# Mutating a helical minibinder against an Rrf2 family protein

The target is an Rrf2 family protein from Bacillota, and the sequence used here may be just one domain of it. The binding site is a mostly helical surface that mixes aromatic, aliphatic and charged side chains.

Target sequence: MHLKISTDYAVRIVLYLAKKRQLVQSKELSEQLHIPQGYVLKVASILKEAQILEAVTGIDGGFRLVKHPRDIPIYDVIRAMETTMQINRCLEKDRYCSRDAGSFCQVRHFYEKIQSYLDHMLLSTSIQELLEME

Starting binder, 78 residues: GREREIRRLEREIARVSRKARRARRLYQYWFRRHERAIARGEDASRAFSKFQKYIAQYRDHVDELGALERELHRVKKQ

Here is the predicted structure of the unmutated complex.
Amino acid sequence: MHLKISTDYAVRIVLYLAKKRQLVQSKELSEQLHIPQGYVLKVASILKEAQILEAVTGIDGGFRLVKHPRDIPIYDVIRAMETTMQINRCLEKDRYCSRDAGSFCQVRHFYEKIQSYLDHMLLSTSIQELLEME
Amino acid sequence: GREREIRRLEREIARVSRKARRARRLYQYWFRRHERAIARGEDASRAFSKFQKYIAQYRDHVDELGALERELHRVKKQ
């Protein structure tokens, strides 16, 4: 798994919204997070489709989270932005792995261990907990 | 019709949510057992295997819930 730049932007946007606890306009997000405004809108659209944030139209409009930050695991934000959460192609359900049994099974088990720890970290760390890291 | 599809999706979301909560309780339980075994210098391999099983189930349920919730939102938007 190699995280896209857009995934980093998504995490920044979600953290900022969690901190402000109010509607925030795309211009403020762009300026405060140093993200081009068009890119803010692209990422927000993806996060809206993933039901992580909502958009409110109009003069007083903007973006806000649809859940409390303690109810948003970082897994959900990353999953919305990435095509796979697997660290290795052999862990994909539909991916061919041409390795023989024996020692290759040991390698696959090792990758499964790493994946399990990664999944645990991402699924058990909320946006609220990430805000409170200091 | 649309109303039947909304009710179907809501029922499915509820069903998968219950499975996810059960899987979460189990992976948390076995992760704690694993951590305790490590701290005590005991064999932790069985607890880790159970943790792996249940966190994979939980992750799969979380992914399924995400897809169902997006579909429900799409149907309601129409």

All structures and effects on binding described here are computed predictions, not measurements.

The starting binder meets the target with two helices. Helix 1 lays Tyr27 and Phe31 against target His120. Helix 2 sets Phe48, Phe51, Gln52, Ile55 and Tyr58 along the target helix bearing Lys113, Ser116, Tyr117, Asp119, His120 and Leu123. Further along, binder Arg59, Val62 and Asp63 gather around target Tyr75, and binder His73 reaches target Gln51.

Each design is made from the running best and compared with it. The starting binder is the first to hold that role.

## Design 1: R59E

Binder Arg59, in helix 2, rests against target Tyr75 and forms a salt bridge with target Asp119. With R59E, which reverses its charge, predicted binding holds steady versus the running best.

Glu59 hydrogen-bonds to target Tyr75 and lies against both that ring and target Arg79. The binder shifts: its Phe48 leaves target Lys113 and Tyr117, its Tyr27 moves from target His120 to Leu123, and its Phe31 and His34 reach target Ser116. The new contacts may roughly offset the lost ones. The mutation is not kept.

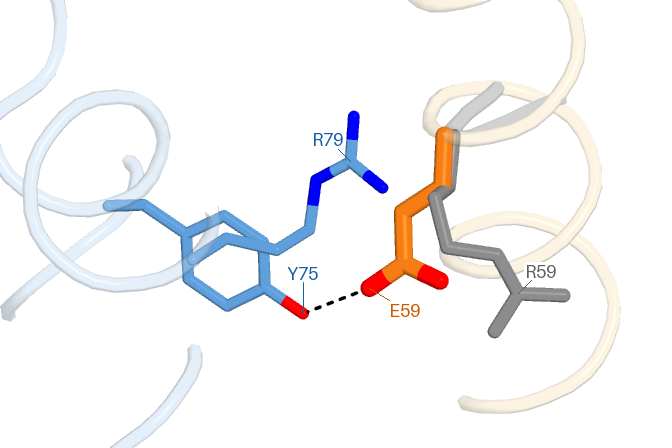
R59E near target Tyr75 and Arg79, with the old binder laid onto the new pose, the old side chain in gray, the new one in orange and target residues in blue. Each close-up shows one of several predicted models, with close polar atoms joined by dashes; the description keeps to bonds found in a majority of the models.

## Design 2: D60K

Binder Asp60, in helix 2, forms a salt bridge with target Lys93. Modelling D60K suggests poorer binding to the target.

Lys60 finds no lasting partner. The likely cost is the lost ion pair, perhaps with added repulsion between the two lysines. Asp60 stays.

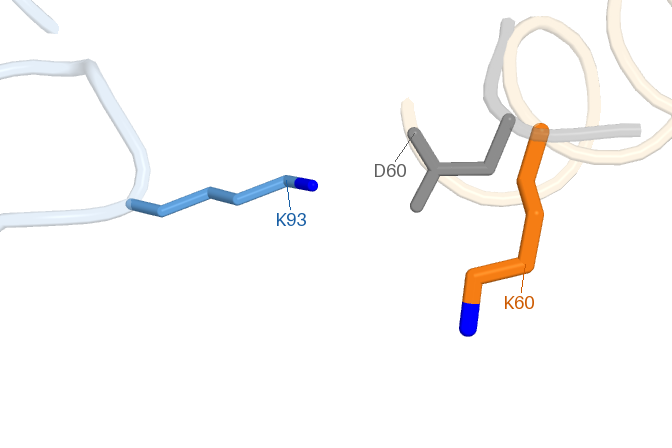
D60K beside target Lys93.

## Design 3: D63E

Binder Asp63, in helix 2, hydrogen-bonds to target Tyr75 and pairs with the charge of target Arg79. In comparison to the running best, the binder carrying D63E shows a large loss of predicted affinity.

The binder can no longer be placed reliably, so there are no new contacts to read. Glutamate keeps the charge but adds a methylene group, which suggests that the carboxylate must sit at a particular distance from the backbone to serve both partners. Asp63 is retained.

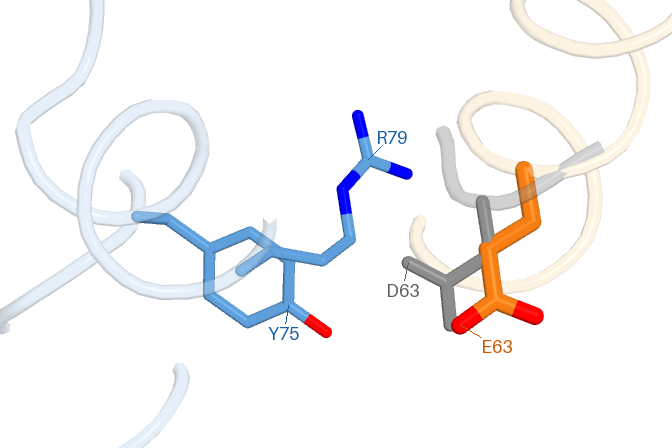
D63E with target Tyr75 and Arg79.

## Design 4: Y27R/F48I

Binder Tyr27, in helix 1, lies against target His120, while binder Phe48, in helix 2, contacts target Lys113 and Tyr117. Following Y27R/F48I, the modelled complex shows severely impaired binding.

No trustworthy arrangement of the two proteins emerges. Removing two aromatic rings plausibly takes away too much packing surface, but the loss cannot be assigned to either mutation alone. Neither is kept.

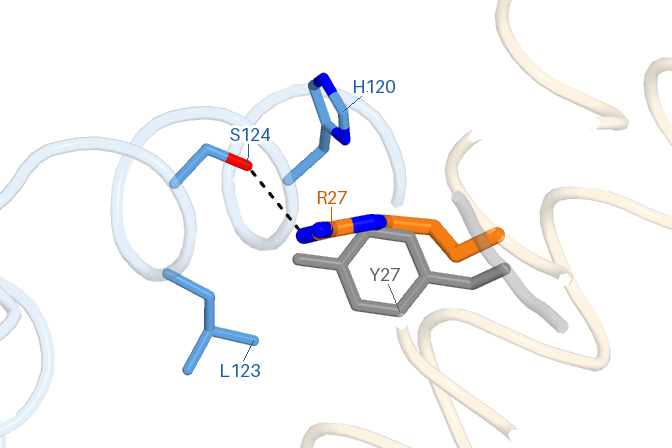
Y27R with target His120, Leu123 and Ser124.

## Design 5: I55V

Binder Ile55, in helix 2, nestles among target Asp119, His120 and Leu123. Carrying I55V, the binder is predicted to be greatly impaired in binding relative to the running best.

Its position on the target becomes uncertain. Valine is also branched and hydrophobic but has one carbon fewer, so this central spot seems to need the full reach of isoleucine. Ile55 stays.

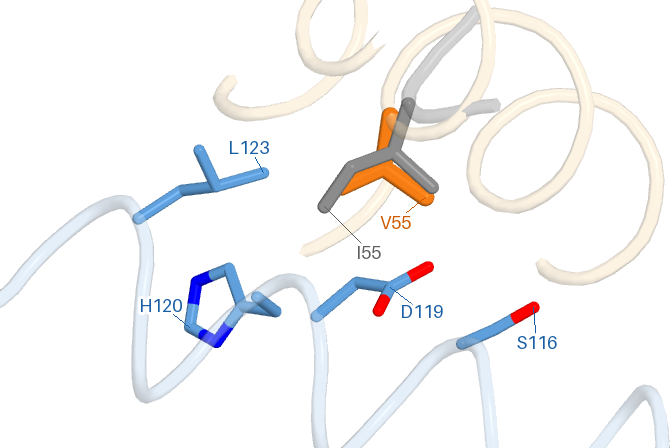
I55V among target Ser116, Asp119, His120 and Leu123.

## Design 6: F51P

The ring of binder Phe51, in helix 2, covers target Ser116 and His120. Bearing F51P, the binder is expected to bind the target less strongly.

Pro51 makes no persistent contact, and the binder moves. Its Arg24 reaches target Pro73 and Leu123, but its Gln52, Ile55 and Arg59 lose their links to target Ser116, His120 and Asp119, respectively. Proline lacks both the aromatic ring and the backbone NH that a helix uses for hydrogen bonding, and either could contribute. The mutation is dropped.

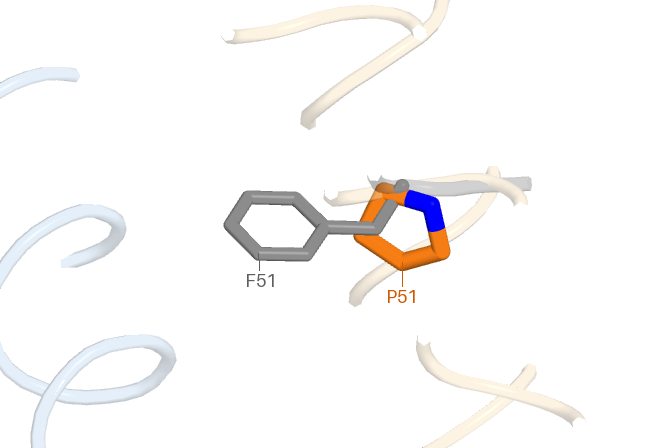
F51P with the old binder laid onto the new pose and no target residue near enough to draw.

## Design 7: Y58F

Binder Tyr58, in helix 2, leans on target Leu123. With Y58F, which removes its hydroxyl, computed binding is about level with the running best.

Phe58 touches the same leucine, so the hydroxyl appears to add little to this hydrophobic contact. The starting binder remains the running best.

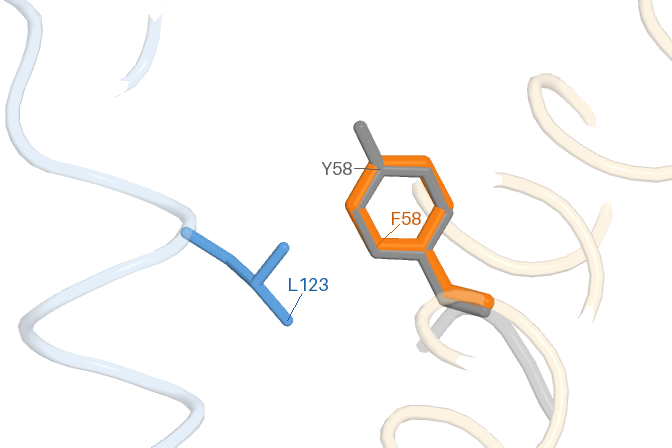
Y58F next to target Leu123.

## Design 8: Y27H

This mutation puts a smaller, more polar ring in place of binder Tyr27, which sits against target His120. Modelling Y27H suggests better binding to the target.

His27 keeps the packing and adds a hydrogen bond to His120, which may explain the gain. Elsewhere, binder Arg59 reaches target Leu123 and binder Glu69 pairs with target Lys67, although binder Arg70 comes near the like charge of target Arg79. This design becomes the running best.

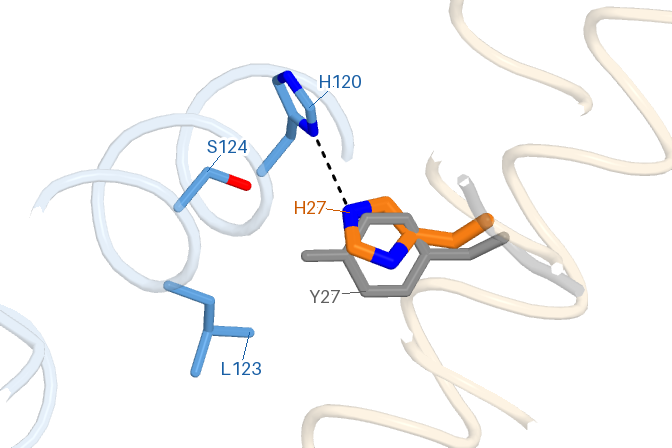
Y27H with target His120, Leu123 and Ser124.

## Design 9: R59M

Binder Arg59 now touches target Tyr75 and Leu123 while keeping its salt bridge to Asp119. Compared with the running best, the binder carrying R59M shows a large loss of computed affinity.

No dependable placement is found. The missing salt bridge is probably not the whole story, since glutamate is tolerated here in the starting binder. Both charged residues find polar partners on the target, which methionine is poorly equipped to do. Arg59 stays.

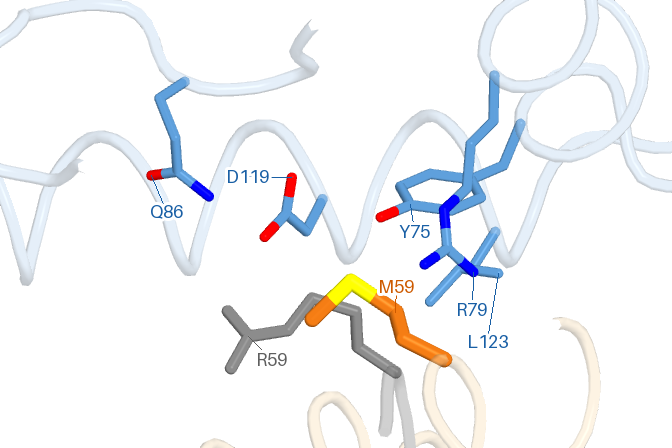
R59M amid target Tyr75, Arg79, Gln86, Asp119 and Leu123.

## Design 10: I38K

Binder Ile38, in helix 1, has no lasting contact with the target. Following I38K, the complex shows essentially unchanged predicted binding.

Lys38 only grazes target Tyr117, apparently too lightly to matter. The mutation is not carried forward.

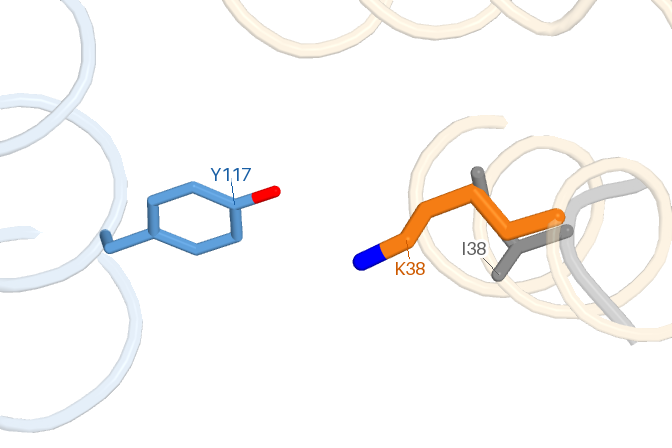
I38K near target Tyr117.

## Design 11: Q52M

Binder Gln52, in helix 2, hydrogen-bonds to target Ser116 and to the backbone of target Glu112. Carrying Q52M, the binder is impaired in modelled binding relative to the running best.

Met52 lies against target Glu112 and Lys113 but makes neither hydrogen bond. Binder Arg59 also loses target Leu123, and binder Glu69 loses target Lys67. Nonpolar packing seems a poor substitute for the amide's bonds, and Gln52 is retained.

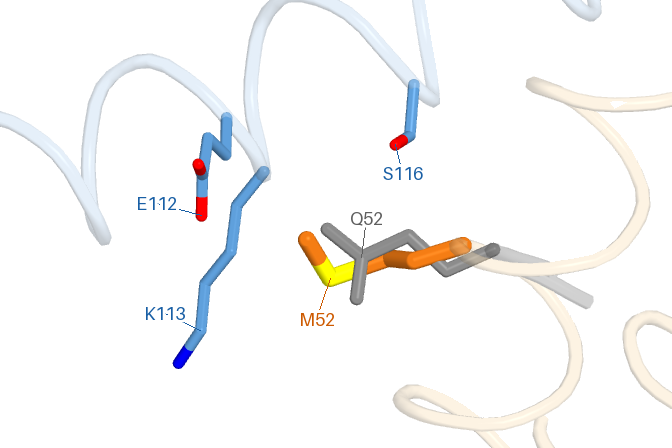
Q52M with target Glu112, Lys113 and Ser116.

## Design 12: D63G

In the running best, binder Asp63 touches and hydrogen-bonds to target Tyr75 and forms a salt bridge with target Arg79. Bearing D63G, the binder is predicted to bind far less strongly.

Gly63 merely brushes Arg79. Binder Val62 comes away from target Tyr75, and binder His73 loses its hydrogen bond to target Gln51. Glycine may loosen the helix, but read alongside D63E, the result points to a need for a precisely placed carboxylate. Asp63 stays.

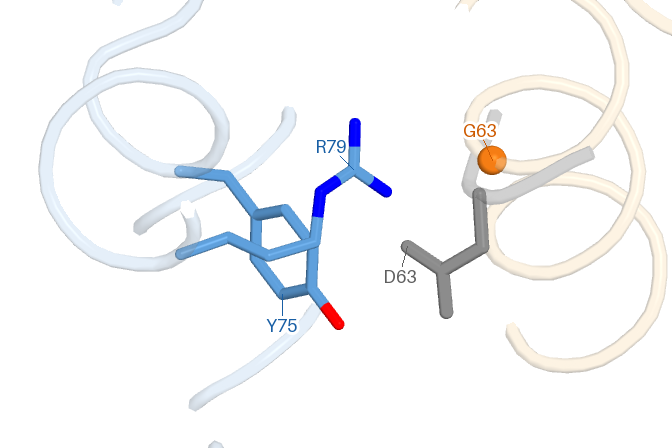
D63G beside target Tyr75 and Arg79.

## Design 13: I6K

Binder Ile6 lies early in helix 1, away from the target. With I6K, predicted binding holds steady versus the running best.

Lys6 is likewise out of contact, which probably explains why the added charge makes little difference. It is not kept.

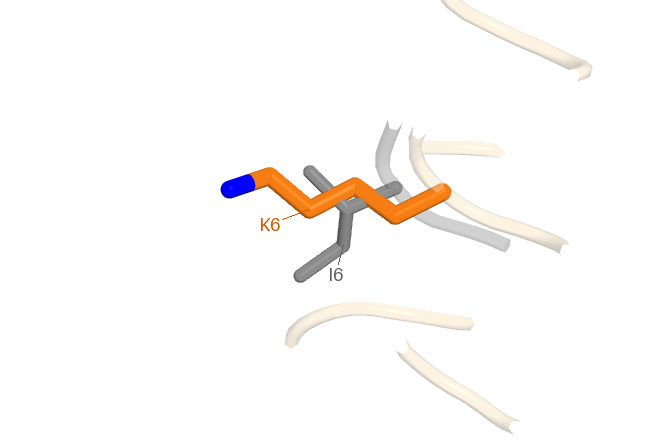
I6K, with no target residue close enough to show.

## Design 14: H27Y/G66R

Binder His27, which touches and hydrogen-bonds to target His120, returns to tyrosine. Binder Gly66, in helix 2, which scarcely reaches target Arg79, becomes arginine. Modelling H27Y/G66R suggests better binding to the target.

Tyr27 keeps the packing without the hydrogen bond. Arg66 lies against target Asp76 and forms a salt bridge with it, despite the nearby positive charge of target Lys67. Binder Glu69 trades its pairing with Lys67 for a backbone hydrogen bond with target Gln51, and binder Arg70 is no longer close to target Arg79.

Because position 27 has reverted, this design is simply the starting binder plus G66R. It surpasses a design that already beats the start, so G66R is favorable in that background, probably through the new salt bridge. It becomes the running best.

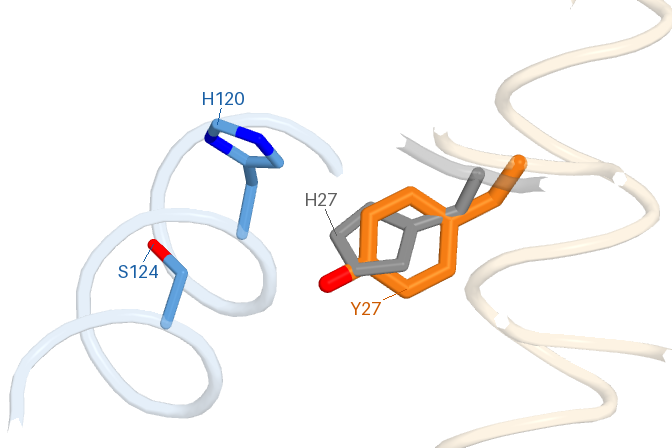
H27Y with target His120 and Ser124.

## Design 15: Y58L

Binder Tyr58, still resting on target Leu123, is exchanged for a smaller aliphatic residue. In comparison to the running best, the binder carrying Y58L shows a gain in predicted affinity.

Leu58 keeps the contact with Leu123, though binder Val62 loses its own. In helix 1, binder Arg24 now hydrogen-bonds to the backbone of target Leu123, and binder Tyr27 to target His120. Since phenylalanine is neutral here in the starting binder, shedding the bulky ring may be what lets these neighbors settle into place. Y58L joins G66R in the running best.

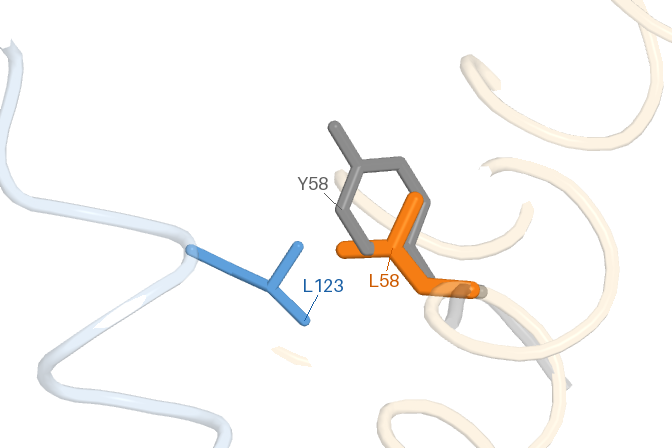
Y58L against target Leu123.

## Design 16: Q28L

Binder Gln28, in helix 1, has no regular partner on the target. Following Q28L, the modelled complex shows about the same binding.

Leu28 just skims target His120, and binder Asp63 gains packing against target Tyr75. These additions seem too small to tell, and the mutation is not kept.

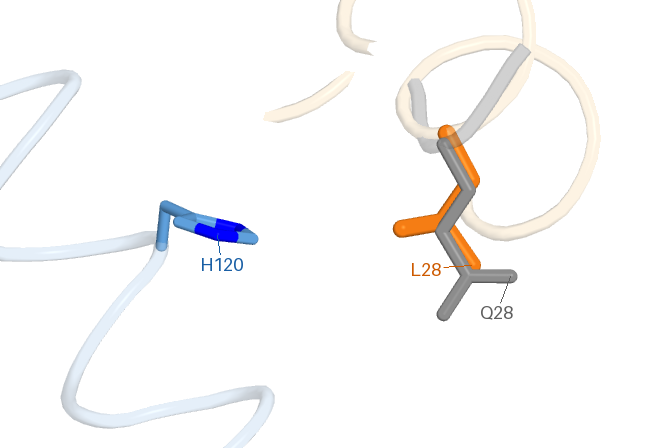
Q28L near target His120.

## Design 17: E71Q

Binder Glu71, in helix 2, does not engage the target. Carrying E71Q, the binder is essentially unchanged in predicted binding.

Gln71 also stays out of contact. Binder Arg74 forms a salt bridge with target Glu49, and the contacts do not explain why this brings no benefit. Glu71 stays.

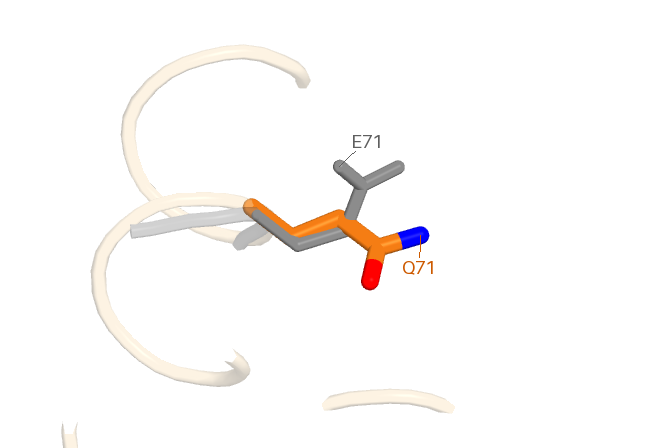
E71Q, with no target residue within drawing distance.

## Design 18: E10R/K77R

Binder Glu10, in helix 1, and Lys77, at the end of helix 2, both lack lasting contact with the target. Bearing E10R/K77R, the binder is expected to bind with about the same strength.

Neither arginine finds a partner, as one would expect for positions outside the interface. Neither is kept.

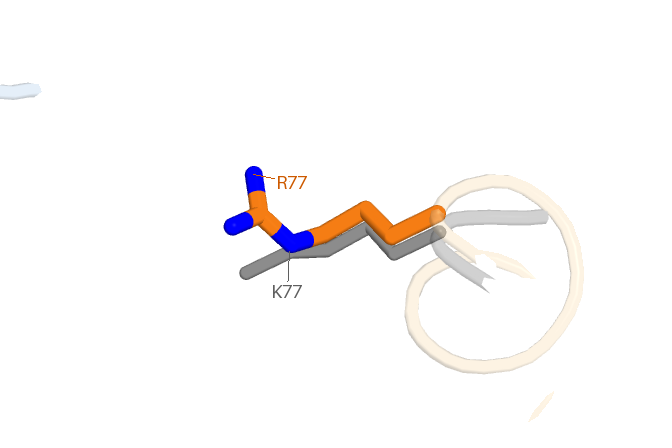
K77R, with no target residue near enough to appear.

## Design 19: I38K

Binder Ile38 still has no consistent target contact in the background containing Leu58 and Arg66. With I38K, computed binding holds steady versus the running best.

Lys38 makes no stable contact here. The salt bridge between binder Arg74 and target Glu49 appears again without an evident benefit, and the mutation is not kept.

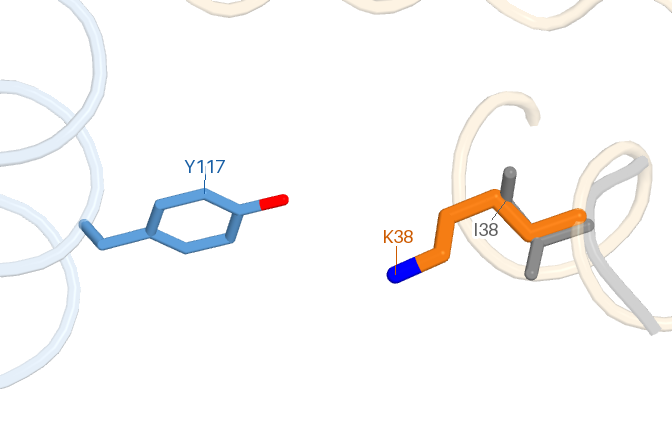
I38K with target Tyr117.

## The overall best: Y58L/G66R

Design 15 is the best overall. It differs from the start only by Y58L/G66R, yet its predicted binding is far better, and its interface is modelled with confidence.

Final sequence: GREREIRRLEREIARVSRKARRARRLYQYWFRRHERAIARGEDASRAFSKFQKYIAQLRDHVDELRALERELHRVKKQ

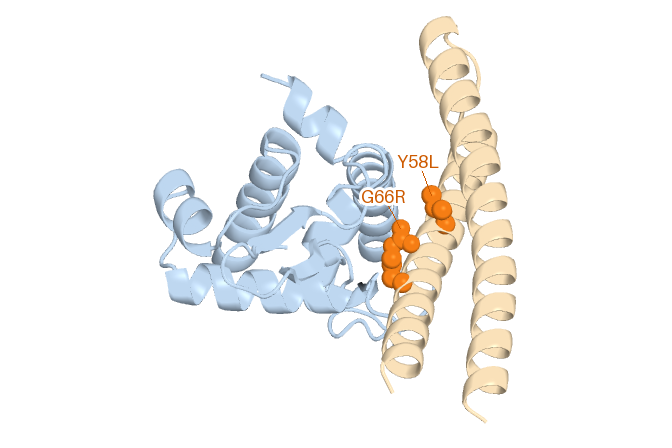
The whole final complex, with the target in pale blue, the binder in pale orange and the side chains changed by Y58L/G66R as orange spheres.

## What this target wants from a binder

The predictions favor close hydrophobic packing along the target helix from Lys113 to Leu123. Binder Tyr27, Phe31, Phe48 and Phe51 supply rings, Ile55 fills the center, and leucine does better than tyrosine at position 58. Histidine also suits position 27, where either ring can pack against and hydrogen-bond to target His120.

Around that core, they favor well-placed polar groups: binder Gln52 for target Ser116 and the Glu112 backbone, binder Asp60 for target Lys93, binder Asp63 for target Tyr75 and Arg79, and binder Arg66 for target Asp76. Binder position 59 appears to need a side chain that can make polar contacts, as arginine does with target Asp119.

The changes to avoid in the binder are shortening Ile55, lengthening or removing the Asp63 side chain, reversing the charge at 60, placing methionine at 52 or 59 or proline at 51, and the Y27R/F48I pair. Even conservative swaps at the center can be very costly to predicted binding, whereas the mutations tried at peripheral positions 6, 10, 28, 38, 71 and 77 leave it about the same.